# Changes to an antibody Fv against ribosomal protein L29

The target was 50S ribosomal protein L29 from Planctomycetota.

Target sequence: MTELLTAEAYEQTKEKLRDLEVRLAEIEKRTDLVPRHLANVRRSYKMMMRQYLEETKLYEAKQLKQNR

Starting Fv, numbered sequentially along each chain: VH: EVQLVESGGGLVQPGGSLRLSCAASGFTVSSSYMTWVRQAPGKGLEWIGYISSGSGSTYYASWAKSRSTISRDTSKNTVYLQMGSLRAEDMAVYYCAREIVYVVGAMGAWGQGTTVTVSS VL: AIRMTQSPSSFSASTGDRVTITCQASESIGILLSWYQQKPGKAPKLLIYYASNLQSGVPSRFSGSGSGTDFTLTISSLQPEDFATYYCAQANIKSSGNNVFGGGTKVEIK

Every structure and outcome here was computed, and none was confirmed by experiment.

## Round 1: VH S55N + VH E99R + VL K94N

The predicted verdict on this variant was an impaired binder. It could not be placed reliably on the target. Previously, VH S55 had hydrogen-bonded to target D19, VH E99 had formed a salt bridge with target R23, and VL K94 had made only glancing contacts. Arginine facing arginine was plausibly repulsive, although that change was not isolated. The starting design remained the current lead.

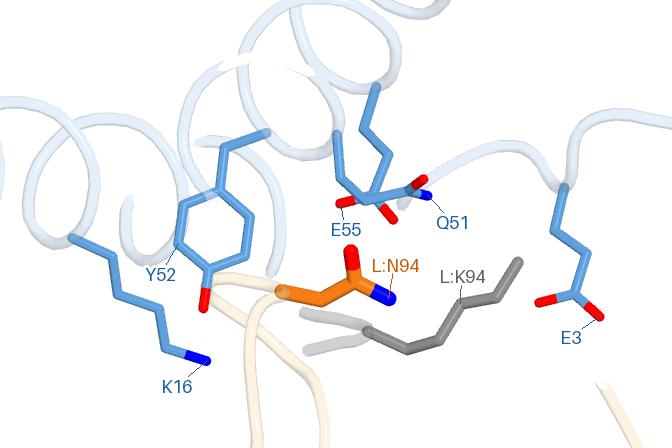
VL K94N is overlaid on the earlier pose near target E3, K16, Q51 and E55, with the old side chain gray, the new orange and the target blue. The close-ups each come from a single predicted structure, whose polar contacts are dashed; the description keeps to bonds found in a majority of the models.

## Round 2: VH V103Y + VL K94H

This pair appeared to have no effect on predicted binding and was not kept. VH Y103 rested against target H37, which valine had only grazed, while VL H94 stayed peripheral. Elsewhere, contacts gained by VL N92 may have offset those lost by VH V104 and VL Y50.

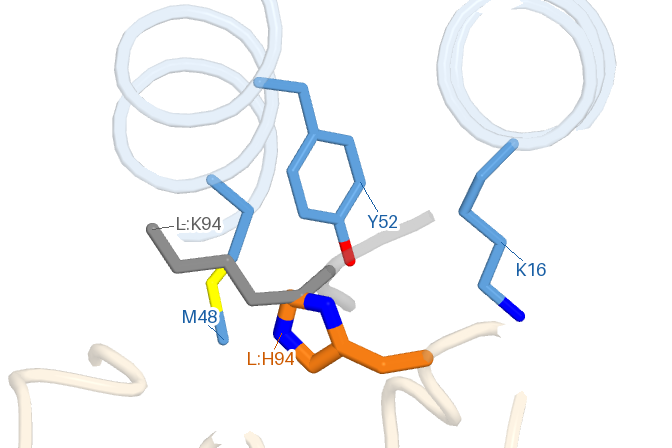
VL K94H is shown in the variant's pose with target K16, M48 and Y52.

## Round 3: VH V101G + VH Y102K + VL A91S

Predicted affinity rose sharply, and this variant became the current lead. VH V101's backbone hydrogen bond to target H37 disappeared. VH Y102 had contacted target I27, R30, L33 and V41; lysine instead lay against E26, keeping a backbone hydrogen bond to Y45 and adding one to R23. VL S91 just reached target M48.

The pose shifted, with VH Y33 replacing VH S55 as the hydrogen-bond partner of target D19. Glycine's flexibility may have helped CDR-H3 settle, but no single change could be credited.

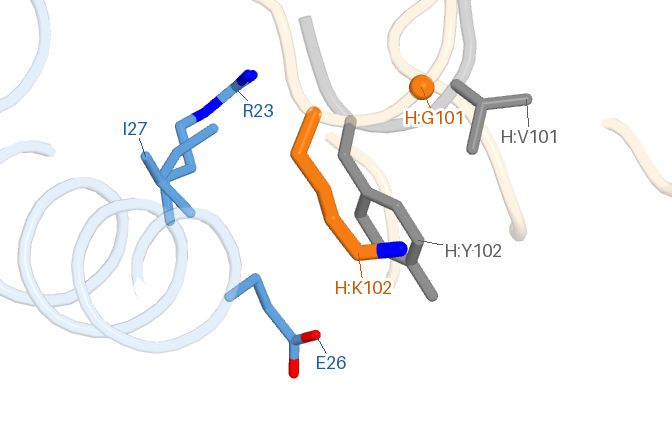
VH Y102K + VH V101G are shown in the variant's pose with target R23, E26 and I27.

## Round 4: VH E99Y + VL I31Y

The computed verdict was a severely impaired binder, and the pair was discarded. No dependable pose emerged. Tyrosine could not reproduce VH E99's salt bridge to target R23, and may have been too bulky where VL I31 had fitted against target N40 and V41.

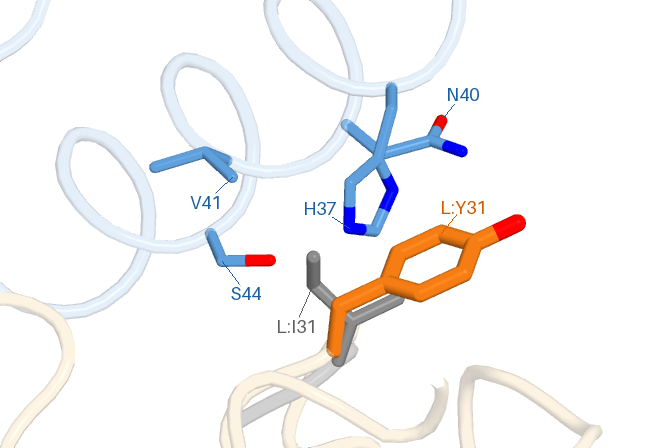
VL I31Y is overlaid on the earlier pose near target H37, N40, V41 and S44.

## Round 5: VL I31V + VL I93W

These changes appeared to improve predicted binding, and both were carried forward. The smaller VL V31 preserved packing against target N40 and V41 and a backbone hydrogen bond to S44, while adding H37. VL Y50 also gained a backbone hydrogen bond to target H37. VL W93 lost isoleucine's backbone bond to target Y52 and only skimmed the surface. The two contributions could not be separated.

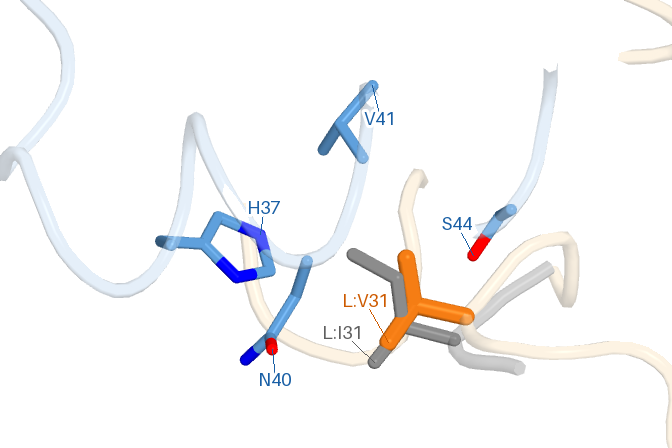
VL I31V is shown with target H37, N40, V41 and S44.

## Round 6: VH Y33K

Predicted affinity fell steeply, so tyrosine stayed. VH Y33 had both packed against and hydrogen-bonded to target D19, whereas lysine found no lasting partner. The pose shifted, and VH K102 lost its contacts with target R23, E26 and Y45. A positive charge apparently could not replace the ring and hydroxyl, even near an aspartate.

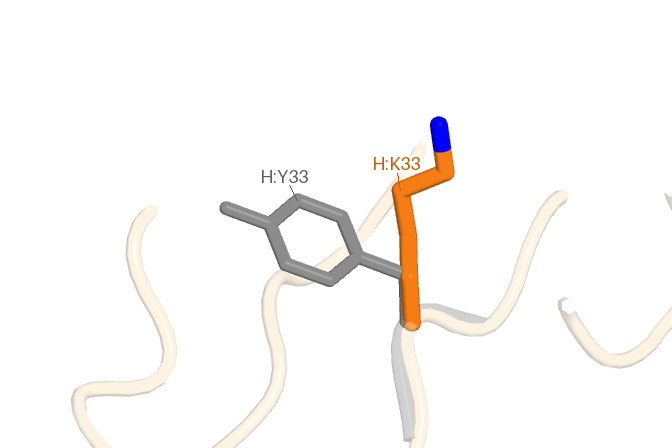
VH Y33K is shown in the variant's pose, with no target residue near enough to draw.

## Round 7: VL S28E

The prediction was an equivalent binder, and the current lead stood. Glutamate leaned on target M47, which serine had only brushed. Methionine offers a carboxylate no charge partner, which may explain why closer contact brought no benefit.

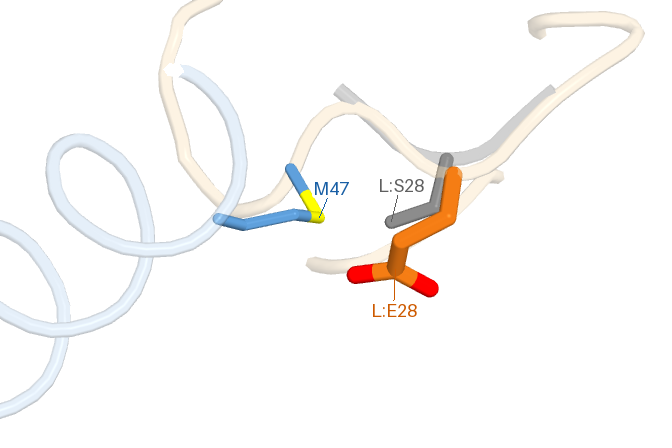
VL S28E is shown beside target M47.

## Round 8: VH S57D + VL K94L

This pair appeared to impair predicted binding greatly and was dropped. The Fv adopted a different pose. VH S57 had hydrogen-bonded to target E15, but aspartate ended up near the similarly charged E26. VL K94 had lain against target Q51, whereas leucine met Y45. Repulsion from the target's acidic residues may have contributed to the rearrangement.

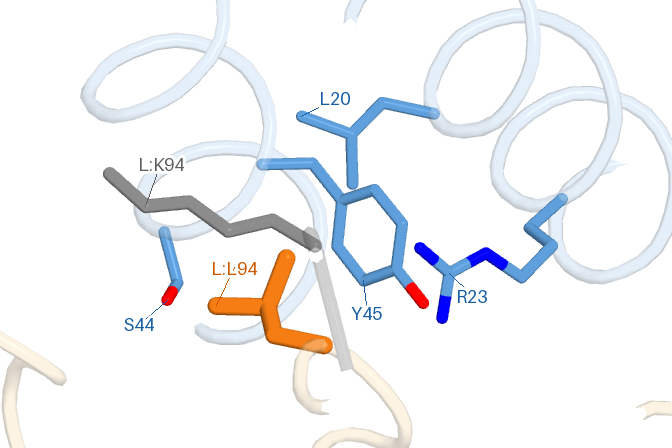
VL K94L is shown in the variant's pose with target L20, R23, S44 and Y45.

## Round 9: VH S53D + VH S57D

Predicted affinity dropped sharply, leaving the current lead in place. The variant had no trustworthy pose. VH S53 had lacked a stable contact, but VH S57's hydroxyl, which faced target E15, was again removed. Two new carboxylates near target E15 and D19 probably created repulsion.

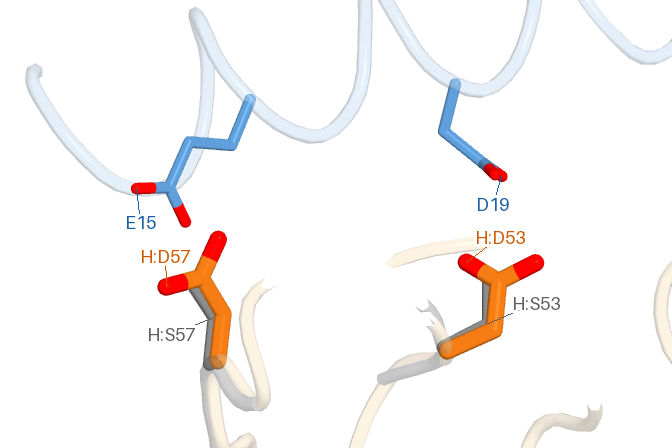
VH S53D + VH S57D are overlaid on the earlier pose near target E15 and D19.

## Round 10: VH V104L

The modelled verdict was an improved binder, which became the current lead. Leucine retained valine's packing against target R23 and Y45 and its backbone hydrogen bond to Y45, and also reached M48. The longer side chain probably filled this largely nonpolar patch more completely. Elsewhere, VH Y59 gained packing against target Q12 and a hydrogen bond to its backbone.

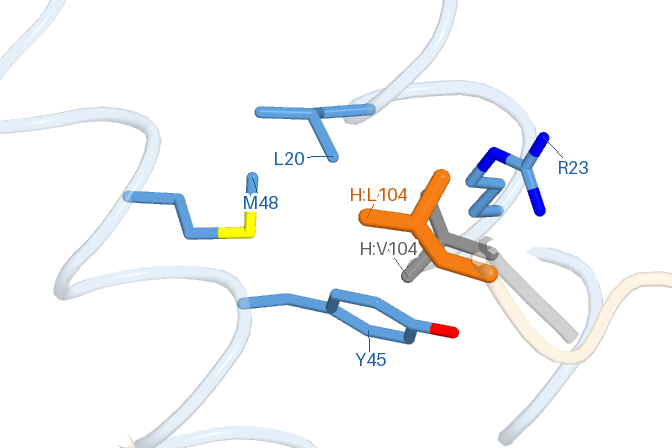
VH V104L is shown with target L20, R23, Y45 and M48.

## Round 11: VL G30L + VL L32F + VL Y50F

Together these appeared to weaken predicted binding severely, and none was kept. VL L30 packed against target S44 and M47, which glycine had scarcely reached, and VL F32 retained leucine's partners. VL F50, however, lost tyrosine's hydrogen bonds to target Y45 and H37, while VL V31 lost packing against target H37 and N40. Added hydrophobic bulk seemingly failed to compensate.

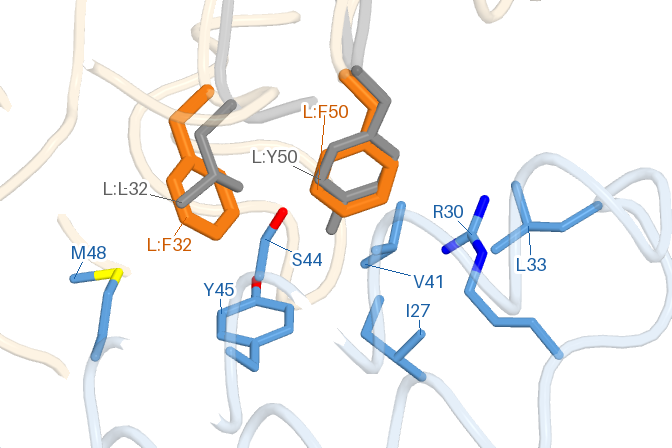
VL Y50F + VL L32F are shown with target I27, V41, S44, Y45 and M48.

## Round 12: VH Y59S + VL K94A

Predicted affinity plunged, and the pair was set aside. The pose became uncertain. VH Y59 had spanned target Q12 and K16 and bonded to the Q12 backbone, a reach serine probably could not match. VL K94 had made only marginal contacts, though its replacement may also have mattered.

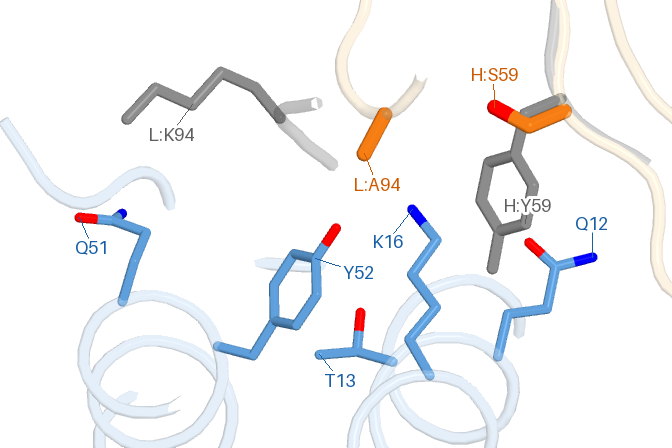
VH Y59S + VL K94A are overlaid on the earlier pose near target Q12, K16, Q51 and Y52.

## Round 13: VL N53S

The computed verdict was an equivalent binder, so asparagine stayed. Serine kept the hydrogen bond to target H37 but lost the one to the backbone of D32, suggesting that the latter was dispensable.

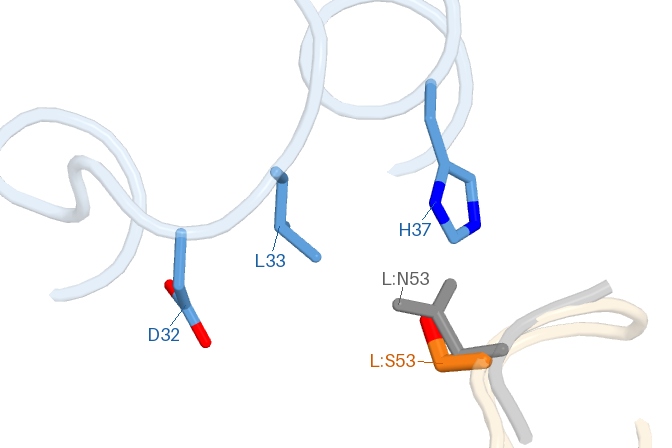
VL N53S is shown with target D32, L33 and H37.

## Round 14: VL S96Y

VL S96Y appeared to leave predicted binding unchanged and was not adopted. A hydrogen bond to target E3 gave way to packing against the same residue, apparently an even trade.

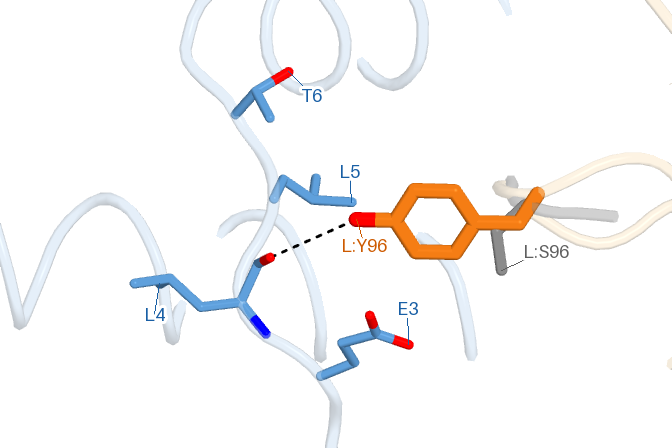
VL S96Y is shown with target E3, L4, L5 and T6.

## Round 15: VH E99L + VL L32I + VL S96G

Predicted affinity went far down, and the current lead was retained. VH L99 lost the salt bridge to target R23, and VL G96 lost the hydrogen bond to target E3. VL L32 had covered target S44, Y45 and M48, but isoleucine held only M48. Leaving the arginine without its countercharge was a plausible cost, though the three losses were confounded.

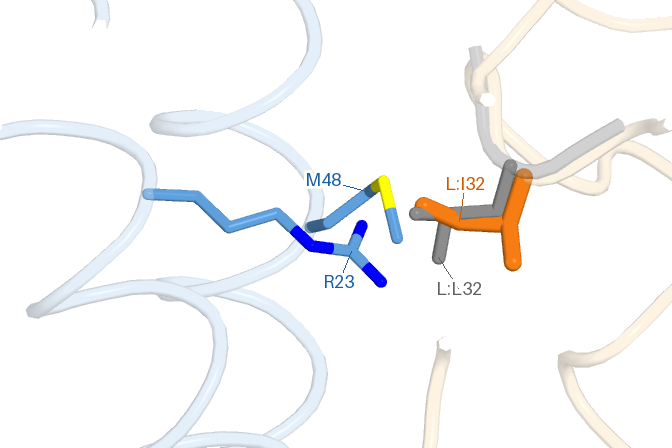
VL L32I is shown in the variant's pose with target R23 and M48.

## Round 16: VH Y33N + VL L32V + VL Y49L

The prediction was an impaired binder, and these changes were rejected. VH N33 lost target D19 and only grazed R23. VL V32 kept target Y45 but lost S44 and M48. VL L49 lacked tyrosine's hydrogen bonds to target R30 and D32. Each smaller side chain seemed to fall short of former partners.

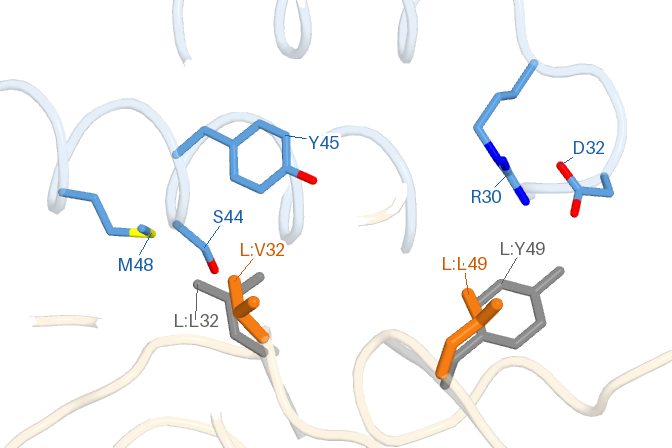
VL L32V + VL Y49L are shown with target R30, D32, S44, Y45 and M48.

## Round 17: VH Y50K + VH T58K + VL K94F

This combination appeared to impair predicted binding heavily and was not kept. No reliable pose was found. VH Y50 had only brushed target K16, VH T58 target Q12, and VL K94 target K16, Q51 and Y52. Such faint contacts did not explain the loss.

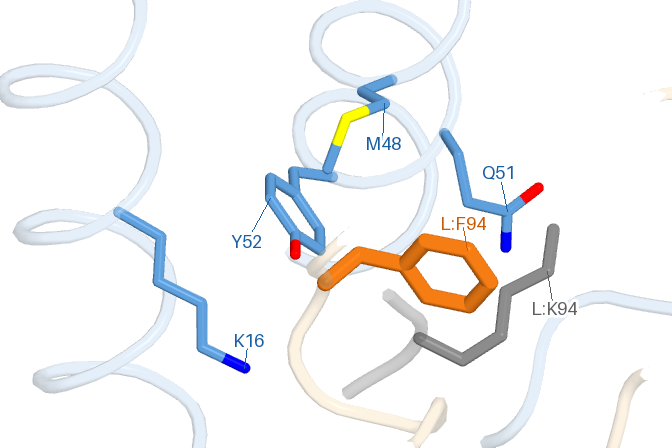
VL K94F is overlaid on the earlier pose near target K16, M48, Q51 and Y52.

## The resulting design

The best design carried VH V101G + VH Y102K + VH V104L + VL I31V + VL A91S + VL I93W, from rounds 3, 5 and 10. It was predicted to bind far better than the starting Fv, with a confidently modelled interface.

Final sequence: VH: EVQLVESGGGLVQPGGSLRLSCAASGFTVSSSYMTWVRQAPGKGLEWIGYISSGSGSTYYASWAKSRSTISRDTSKNTVYLQMGSLRAEDMAVYYCAREIGKVLGAMGAWGQGTTVTVSS VL: AIRMTQSPSSFSASTGDRVTITCQASESIGVLLSWYQQKPGKAPKLLIYYASNLQSGVPSRFSGSGSGTDFTLTISSLQPEDFATYYCAQSNWKSSGNNVFGGGTKVEIK

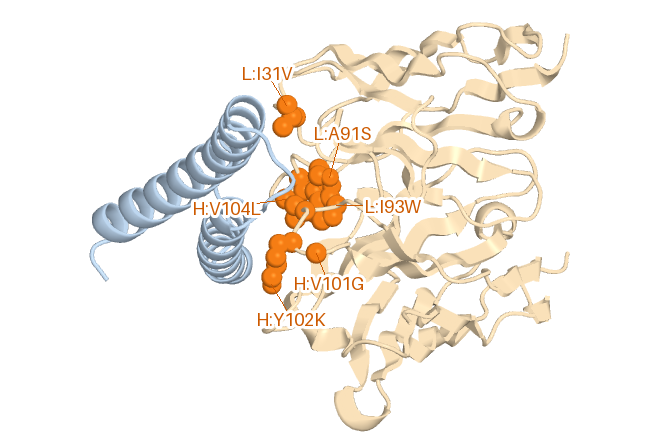
The whole final complex is shown with the target pale blue, the binder pale orange and side chains differing from the start as orange spheres.

## What the predictions favored

Along the target helix from Q12 to E26, the predictions favored tyrosine at VH 33 against D19, the preference most directly tested there. Combined changes also pointed to glutamate at VH 99 opposite target R23, tyrosine at VH 59 across target Q12 and K16, and a small neutral hydrogen-bond donor at VH 57 facing target E15.

Around target Y45 and M48, leucine outperformed valine at VH 104, in a loop whose VH G101 and VH K102 accompanied new backbone hydrogen bonds. Grouped changes likewise supported a compact aliphatic residue at VL 31, leucine at VL 32, and hydrogen-bonding tyrosines at VL 49 and VL 50. VL 28, 53 and 96 each tolerated a single substitution without gain.

The predictions argued against placing aspartate near target E15 and D19, removing the countercharge to target R23, stripping interface tyrosines of their rings or hydroxyls, and crowding VL 30 to 32 with larger side chains.